A binding site that mixes exposed hydrophobic side chains with charged and polar ones poses a double problem: a binder must cover the former without leaving the latter buried and unpaired. The dog lipocalin allergen Can f 6.0101 presents such a surface along its β-strands and neighbouring loops, and the binder here is a nanobody. All structures and changes in binding below are computed by a model that scores predicted interfaces, not measured.

Target sequence: HEEENDVVKGNFDISKISGDWYSILLASDIKEKIEENGSMRVFVKDIEVLSNSSLIFTMHTKVNGKCTKISLICNKTEKDGEYDVVHDGYNLFRIIETAYEDYIIFHLNNVNQEQEFQLMELYGRKPDVSPKVKEKFVRYCQGMEIPKENILDLTQVDRCLQARQSEAAQVSSAE

Starting nanobody: QVQLVESGGGMVQPGGSLRLSCAASGFAFSDYVMSWVRRAPGKGPEWVSYISYSGGNKIYADSVKGRFTISRDNAKNTLYLQMNSLKPEDTALYYCARLPTLFYPGRSYWGQGTQVTVSS

Modelled complex:
Amino acid sequence: HEEENDVVKGNFDISKISGDWYSILLASDIKEKIEENGSMRVFVKDIEVLSNSSLIFTMHTKVNGKCTKISLICNKTEKDGEYDVVHDGYNLFRIIETAYEDYIIFHLNNVNQEQEFQLMELYGRKPDVSPKVKEKFVRYCQGMEIPKENILDLTQVDRCLQARQSEAAQVSSAE
Amino acid sequence: QVQLVESGGGMVQPGGSLRLSCAASGFAFSDYVMSWVRRAPGKGPEWVSYISYSGGNKIYADSVKGRFTISRDNAKNTLYLQMNSLKPEDTALYYCARLPTLFYPGRSYWGQGTQVTVSS
């Protein structure tokens, strides 16, 4: 399904994806990876674009019920909008589609010692996105043969928004 | 139709060197991230190294960093692994692997493997 797997077209400006994001939907063909305690059940806080073409994803994950902040440095490949990172194996991911100030959709292939899997992610600039955007994400997942039951709505779970708010208040006070 | 054929394995003493090759055919070699994977006796697979499409970016497992060098020659459709300062722990069956893409997601494709044995 080539039309559903298109990458971001020309005029892509990586600098426009920097800043705050929220995890909205998360999907995988191996559901265990995105369920509670799954290695890929992470909640984005922001994306930083570095001068060496790397991206830093700052995220939260829950460890023993506690929100813990993690950061991943992702290196650009030779393909526009494509990056790699080591996290529970090797991950090669692409930005499938973005409306820079509204949403961004990623597709990721993971290879690791136990099993290989796909991941799809939908981020929003606000804590939620329109139903139309969610339906678009579901269509992308169907095109990648990810079962609908393996699409998790993270707006319905604890995605560490309190920790995120506390951290923002600290930064404001220190200024 | 896709083929990955590894070669260059053998027996070597600790501290020695080997160069593995992987001949690729049946696909557009330069369009794929490639990797070396090894399987030691009694252990699961270990993804040893990865190399980007042009060879400009390389990633190594901590266990081999500084000793192994991955490279590719896209004109010859060949992937290489230079293994220096070999240790008994490097004994394994080494596979050439083609990583999945957005258009062929989910699974890597592995060759038949070549045996590396490091012993006195």

Numbering is sequential along each chain and follows no antibody scheme. Every edit is in the nanobody, and each mutant is made from and compared with the baseline, the best design so far.

## Mutant 1: N57Y+I59V

N57Y+I59V is predicted to bind more weakly, so the start remains the baseline. In CDR2, Asn57 hydrogen-bonds to target Asp84, whereas tyrosine only rests against that acid and bonds to target Asn75 instead. Valine, one carbon smaller than Ile59, scarcely reaches target Val86 and Tyr90. Either loss could be responsible.

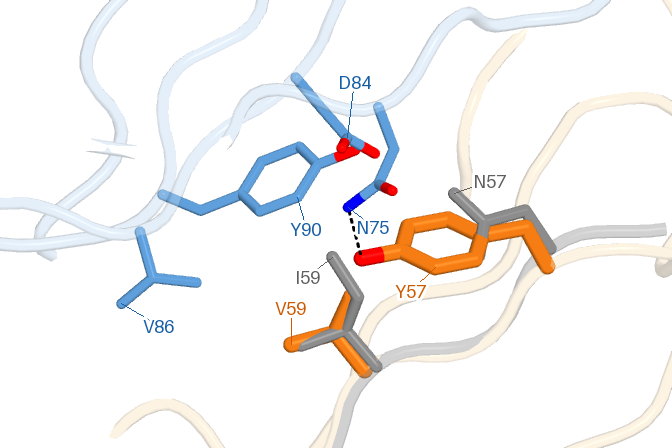
N57Y+I59V, with old side chains in gray, new ones in orange, and target Asn75, Asp84, Val86 and Tyr90 in blue. These views use one predicted model apiece and draw its polar contacts as dashes; the text counts only contacts that most of the models share.

## Mutant 2: Y53K+S54K

With Y53K+S54K, computed binding goes down sharply. Binder Tyr53 lies against target Thr77, Glu78 and Lys79 and hydrogen-bonds to Glu82, while binder Ser54 bonds to target Glu78. Lysines might seem suited to these acids, but the mutant cannot be placed reliably, suggesting that charge does not replace the original fit.

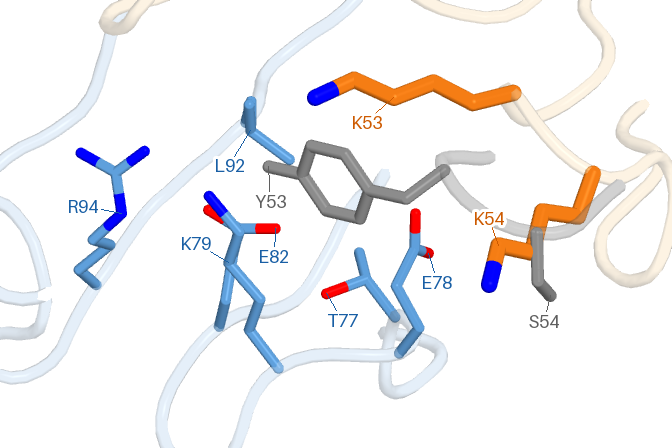
Y53K+S54K beside target Thr77, Glu78, Lys79 and Glu82.

## Mutant 3: V33P

V33P is predicted to impair binding severely. Val33, in CDR1, makes hydrophobic contact with target Tyr90 and Leu92. Proline lacks an amide hydrogen and may distort the backbone here, although no dependable complex emerges to confirm this.

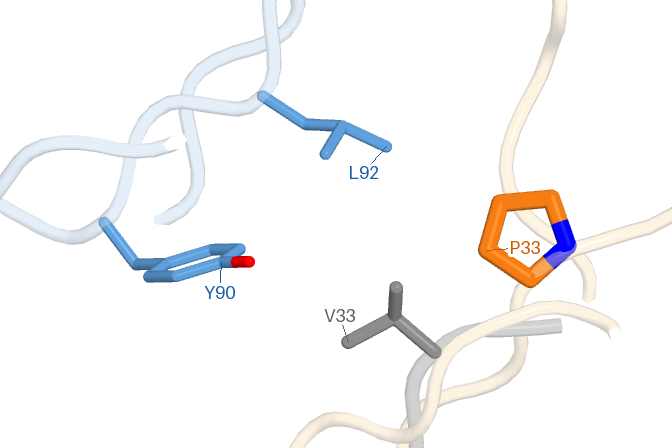
V33P beside target Tyr90 and Leu92.

## Mutant 4: S54E+R107K

S54E+R107K is predicted to bind more tightly and becomes the baseline. Binder position 54 loses its side-chain hydrogen bond to target Glu78 but keeps its backbone bond, and the backbones of binder Tyr53, Gly55 and Gly56 now bond to Glu78 too. This cradle may outweigh the cost of bringing two acids together. In CDR3, Lys107 only grazes target Glu116, as arginine did; neither edit is tested alone.

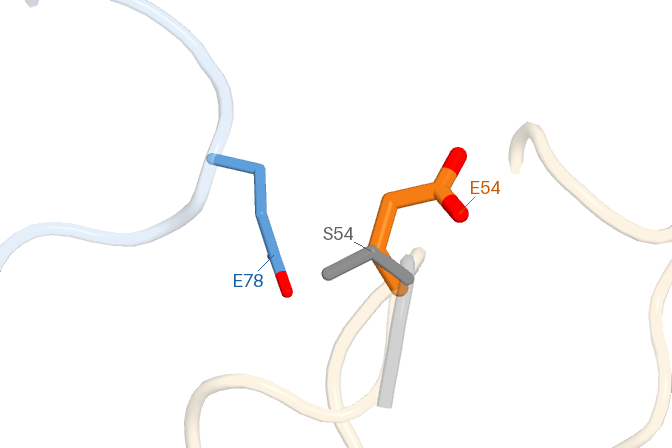
S54E beside target Glu78.

## Mutant 5: D31Y+E54Y

D31Y+E54Y is far inferior by the score. Asp31 in CDR1 merely brushes target Lys79, while binder Glu54 belongs to the cradle around target Glu78. A bulky ring could disturb either site, but the modelled complex is too uncertain to say which.

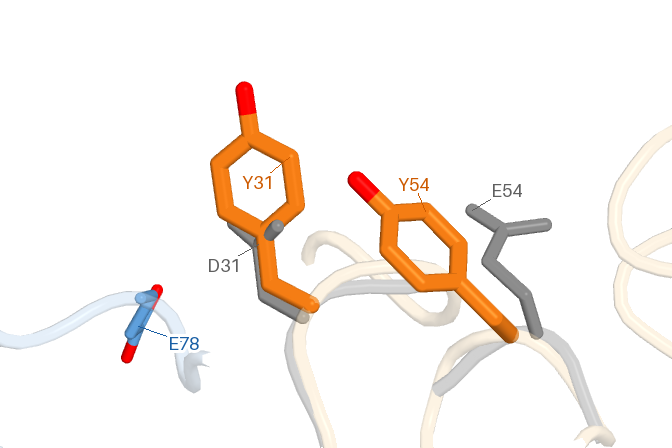
D31Y+E54Y near target Glu78, with the old binder laid onto the new pose.

## Mutant 6: N57L+T101Y

Computed binding drops steeply with N57L+T101Y. Leucine cannot reproduce the hydrogen bonds from binder Asn57 to target Asp84 and the Lys76 backbone. In CDR3, position 101 loses its backbone bond to target Asn109, and its new ring meets target Glu4. The whole nanobody shifts, bringing its Asp31 near the like charges of target Glu2 and Glu4.

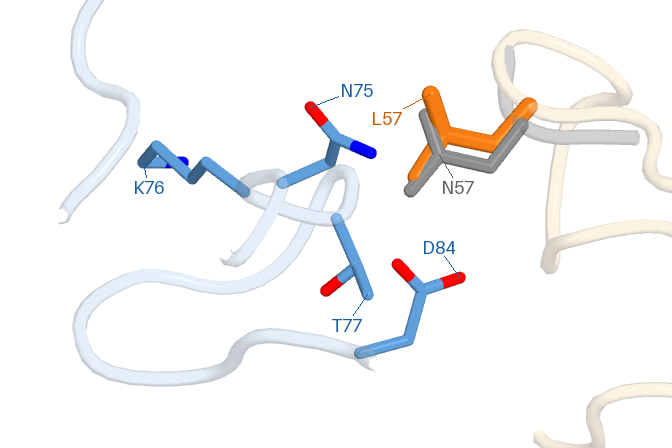
N57L among target Asn75, Lys76, Thr77 and Asp84.

## Mutant 7: G55H

G55H is predicted to impair binding. The backbone bond from binder Gly55 to target Glu78 disappears, as does that from binder Tyr53, and histidine hardly engages the acid. Glycine probably allows a turn geometry that a larger residue resists.

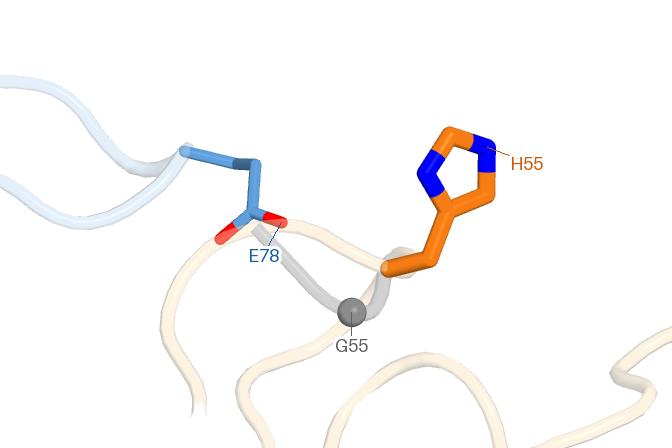
G55H beside target Glu78.

## Mutant 8: Y53W+G55N+K107N

Y53W+G55N+K107N is predicted to bind much more weakly, and yields no trustworthy complex. Binder Tyr53 and Gly55 both hold target Glu78 in the baseline, whereas binder Lys107 is peripheral. The larger ring and the lost glycine are therefore the likelier causes.

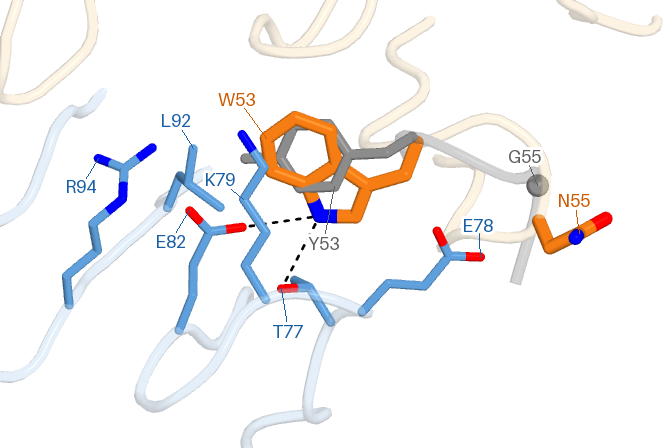
Y53W+G55N near target Thr77, Glu78, Lys79 and Glu82.

## Mutant 9: L99W

Computed binding goes up with L99W, which joins the baseline. Leu99 in CDR3 contacts target Tyr90 and Val111; tryptophan keeps both and also reaches target Asn91, Leu92 and Asn109. The broad indole appears to cover the strands more fully, even though binder Val33, Tyr50 and Pro100 give up some packing.

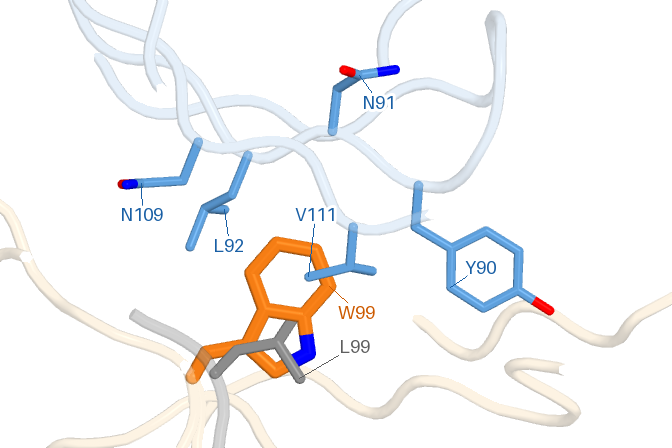
L99W against target Tyr90, Asn91, Leu92, Asn109 and Val111.

## Mutant 10: W99F+L102I+P105W

W99F+L102I+P105W is inferior by the score. Binder Phe99 keeps most of tryptophan's partners but misses target Asn91, and framework Trp47 loses its hold on target Tyr90 and Val111. Binder position 102 exchanges target Ile96 for Arg94, while binder Trp105 gains target Met144. The losses around target Tyr90 may dominate, but the edits cannot be separated.

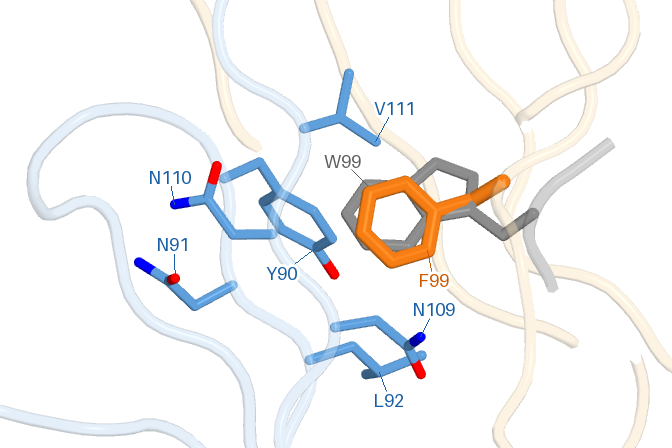
W99F against target Tyr90, Asn91, Leu92, Asn109 and Val111.

## Mutant 11: W99L+L102P+F103G

W99L+L102P+F103G is slightly superior by the score, and all three edits are carried forward. The restored Leu99 contacts only target Tyr90. Where binder Leu102 met target Ile96, His107 and Met144, proline sits on Leu92, Phe93 and Arg94. Binder Phe103 had no stable partner, but glycine makes a backbone hydrogen bond to target His107. A rigid residue beside a flexible one may reshape CDR3 enough to offset the lost indole.

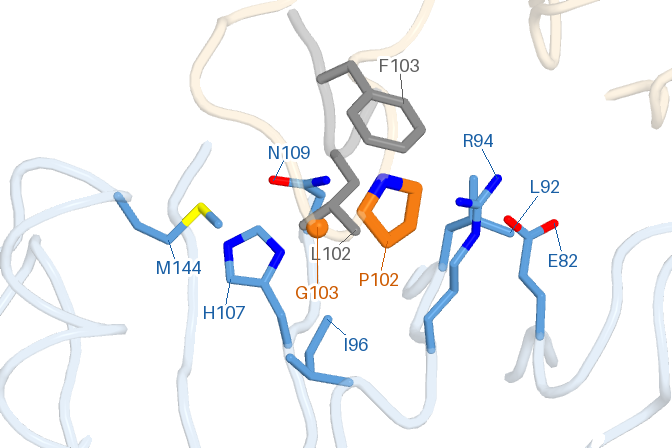
L102P+F103G near target Leu92, Arg94, Ile96, His107 and Met144.

## Mutant 12: Y104V+P105V+K107Y

Y104V+P105V+K107Y leaves computed binding about the same, so the baseline stands. Binder position 104 remains marginal, Val105 settles against target Met144 and Glu145, and binder Tyr107 leans on target Glu116 as lysine did. This stretch of CDR3 seems tolerant.

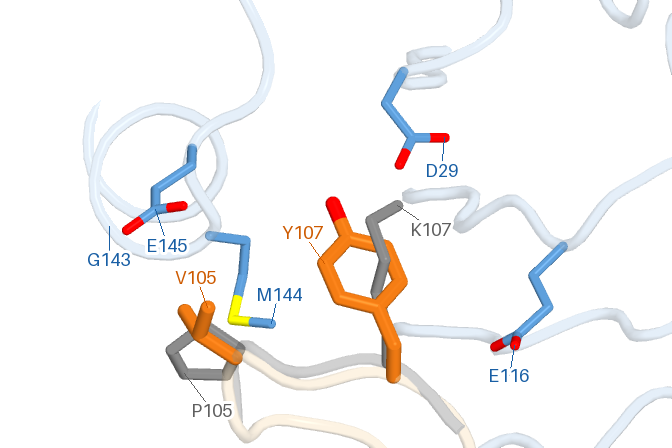
P105V+K107Y near target Glu116, Gly143, Met144 and Glu145.

## Mutant 13: G56S+N57R+Y104D

G56S+N57R+Y104D is roughly equal by the score and is not kept. Binder Ser56 adds a side-chain hydrogen bond to target Glu78, binder Arg57 forms a salt bridge with target Asp84, and binder Asp104 stays at the fringe. Lost packing on target Val86, Tyr90 and Arg94 may cancel the polar gains.

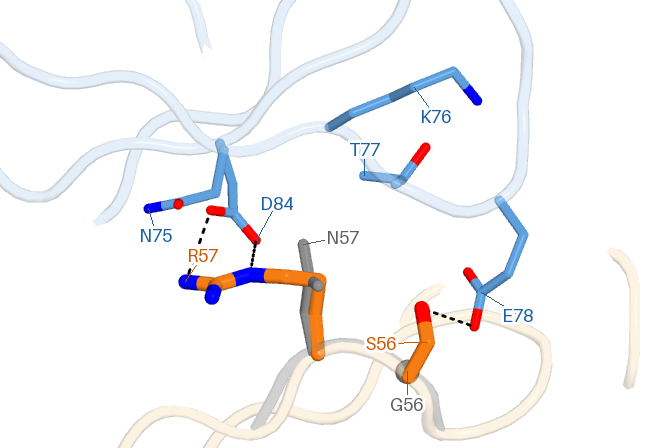
G56S+N57R near target Asn75, Glu78 and Asp84.

## Mutant 14: N57R+K107Q

Predicted binding is essentially unchanged by N57R+K107Q, and the baseline holds. Binder Gln107 preserves the contact with target Glu116. Binder Arg57 again trades asparagine's hydrogen bonds for a salt bridge to target Asp84, and again some packing on target Val86 and Tyr90 is lost. The exchange appears about even.

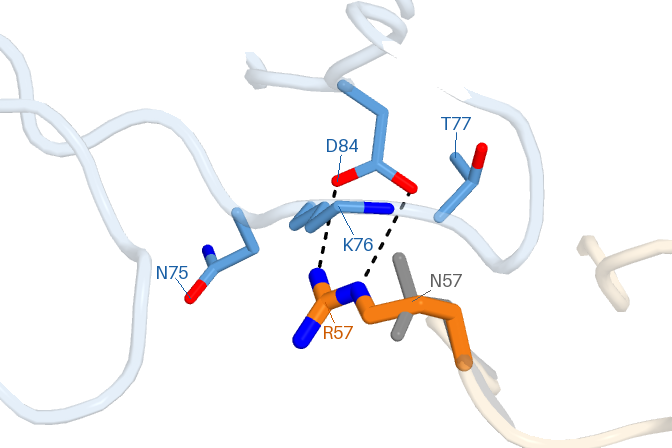
N57R among target Asn75, Lys76, Thr77 and Asp84.

## Mutant 15: P100H

P100H is predicted to bind more weakly. Like Pro100 in CDR3, histidine rests on target Asn109, and it adds a backbone hydrogen bond there. The contacts do not explain the decline; proline may help by stiffening the loop.

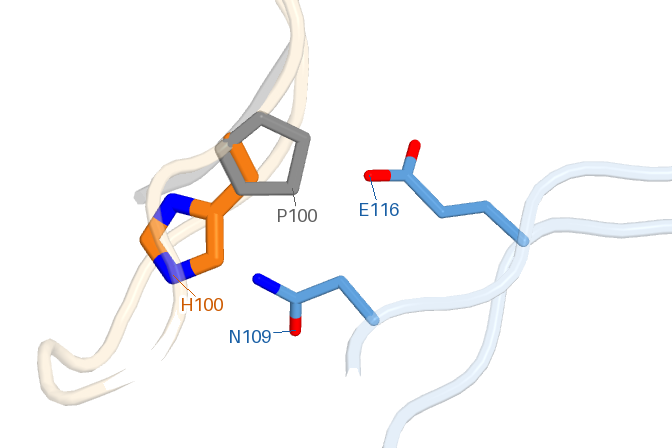
P100H beside target Asn109 and Glu116.

## Mutant 16: S52T+P102V

S52T+P102V has little effect on computed binding and is not adopted. Threonine retains the hydroxyl with which binder Ser52 bonds to target Glu78. Binder Val102 covers target Leu92, Phe93 and Arg94 as proline did, and adds His107. Both edits seem to conserve the chemistry that matters.

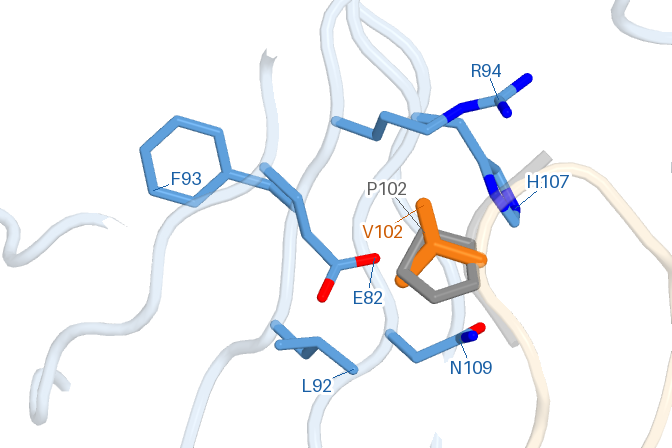
P102V against target Leu92, Phe93, Arg94 and His107.

## Mutant 17: P100Y

P100Y is predicted to impair binding greatly. Tyrosine reaches beyond target Asn109 to Glu116 and Gln118, but framework Trp47 loses its packing on target Val111 and Asn112 and its bond to the Asn112 backbone. Taken with the histidine result, this suggests that an aromatic ring here disturbs the nanobody's seating despite its added contacts.

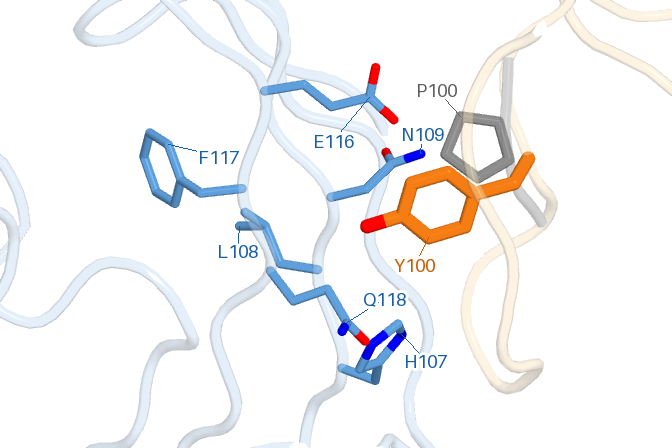
P100Y near target Asn109, Glu116 and Gln118.

## Mutant 18: Y50V+Y53W+P102D

Y50V+Y53W+P102D is far inferior by the score. Binder Val50 no longer reaches target Val111. Binder Trp53 lacks tyrosine's hydroxyl and loses both the hydrogen bond to target Glu82 and contact with Thr77 and Glu78. Binder Asp102 gains a salt bridge to target Arg94 but abandons Leu92 and Phe93. Any of these losses could contribute.

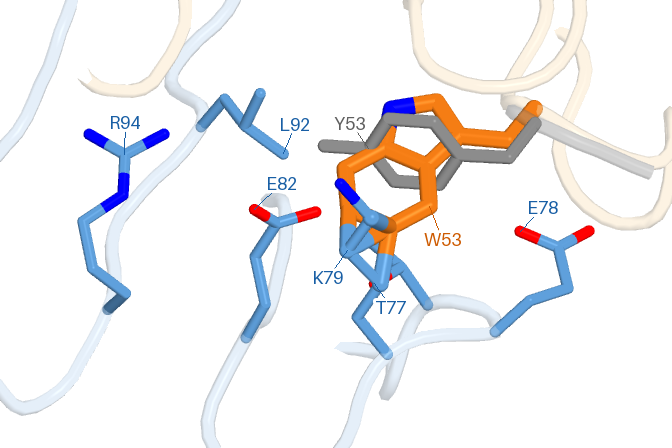
Y53W near target Thr77, Glu78, Lys79 and Glu82.

## The resulting design

The best design overall is mutant 11. It differs from the start by S54E+L102P+F103G+R107K and is predicted to bind far more tightly, with a confidently modelled interface.

Final nanobody: QVQLVESGGGMVQPGGSLRLSCAASGFAFSDYVMSWVRRAPGKGPEWVSYISYEGGNKIYADSVKGRFTISRDNAKNTLYLQMNSLKPEDTALYYCARLPTPGYPGKSYWGQGTQVTVSS

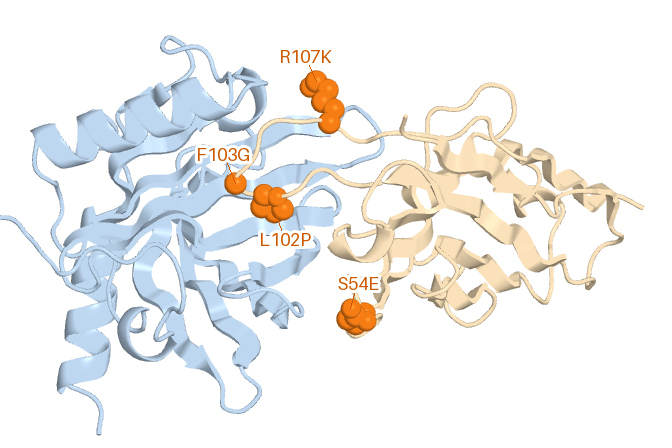
The final complex, with the target in pale blue, the binder in pale orange and side chains that differ from the start as orange spheres.

The predictions favor a CDR2 that cradles target Glu78 with the backbone of binder residues 53 to 56, supported by a small hydroxyl side chain at 52 and glycine at 55. They favor tyrosine at 53 to bond with target Glu82, and a hydrogen-bond donor at 57, asparagine or arginine, for target Asp84.

Across the strands, they favor hydrophobic cover of target Val86, Tyr90, Leu92 and Val111 by binder Val33, Trp47, Tyr50, Ile59 and position 99. Tryptophan outscores leucine at 99 as a single edit, but is untested alongside binder Pro102 and Gly103. CDR3 fares best with proline at 100 and a compact nonpolar residue, proline or valine, at 102 followed by glycine, while positions 104, 105 and 107 allow more variety.

The clearest things to avoid in the binder are proline at 33, histidine at 55 and aromatic rings at 100. Every combination that replaces Tyr53 also scores far lower. New salt bridges bring no predicted gain in these mutants, where each comes with a loss of hydrophobic packing.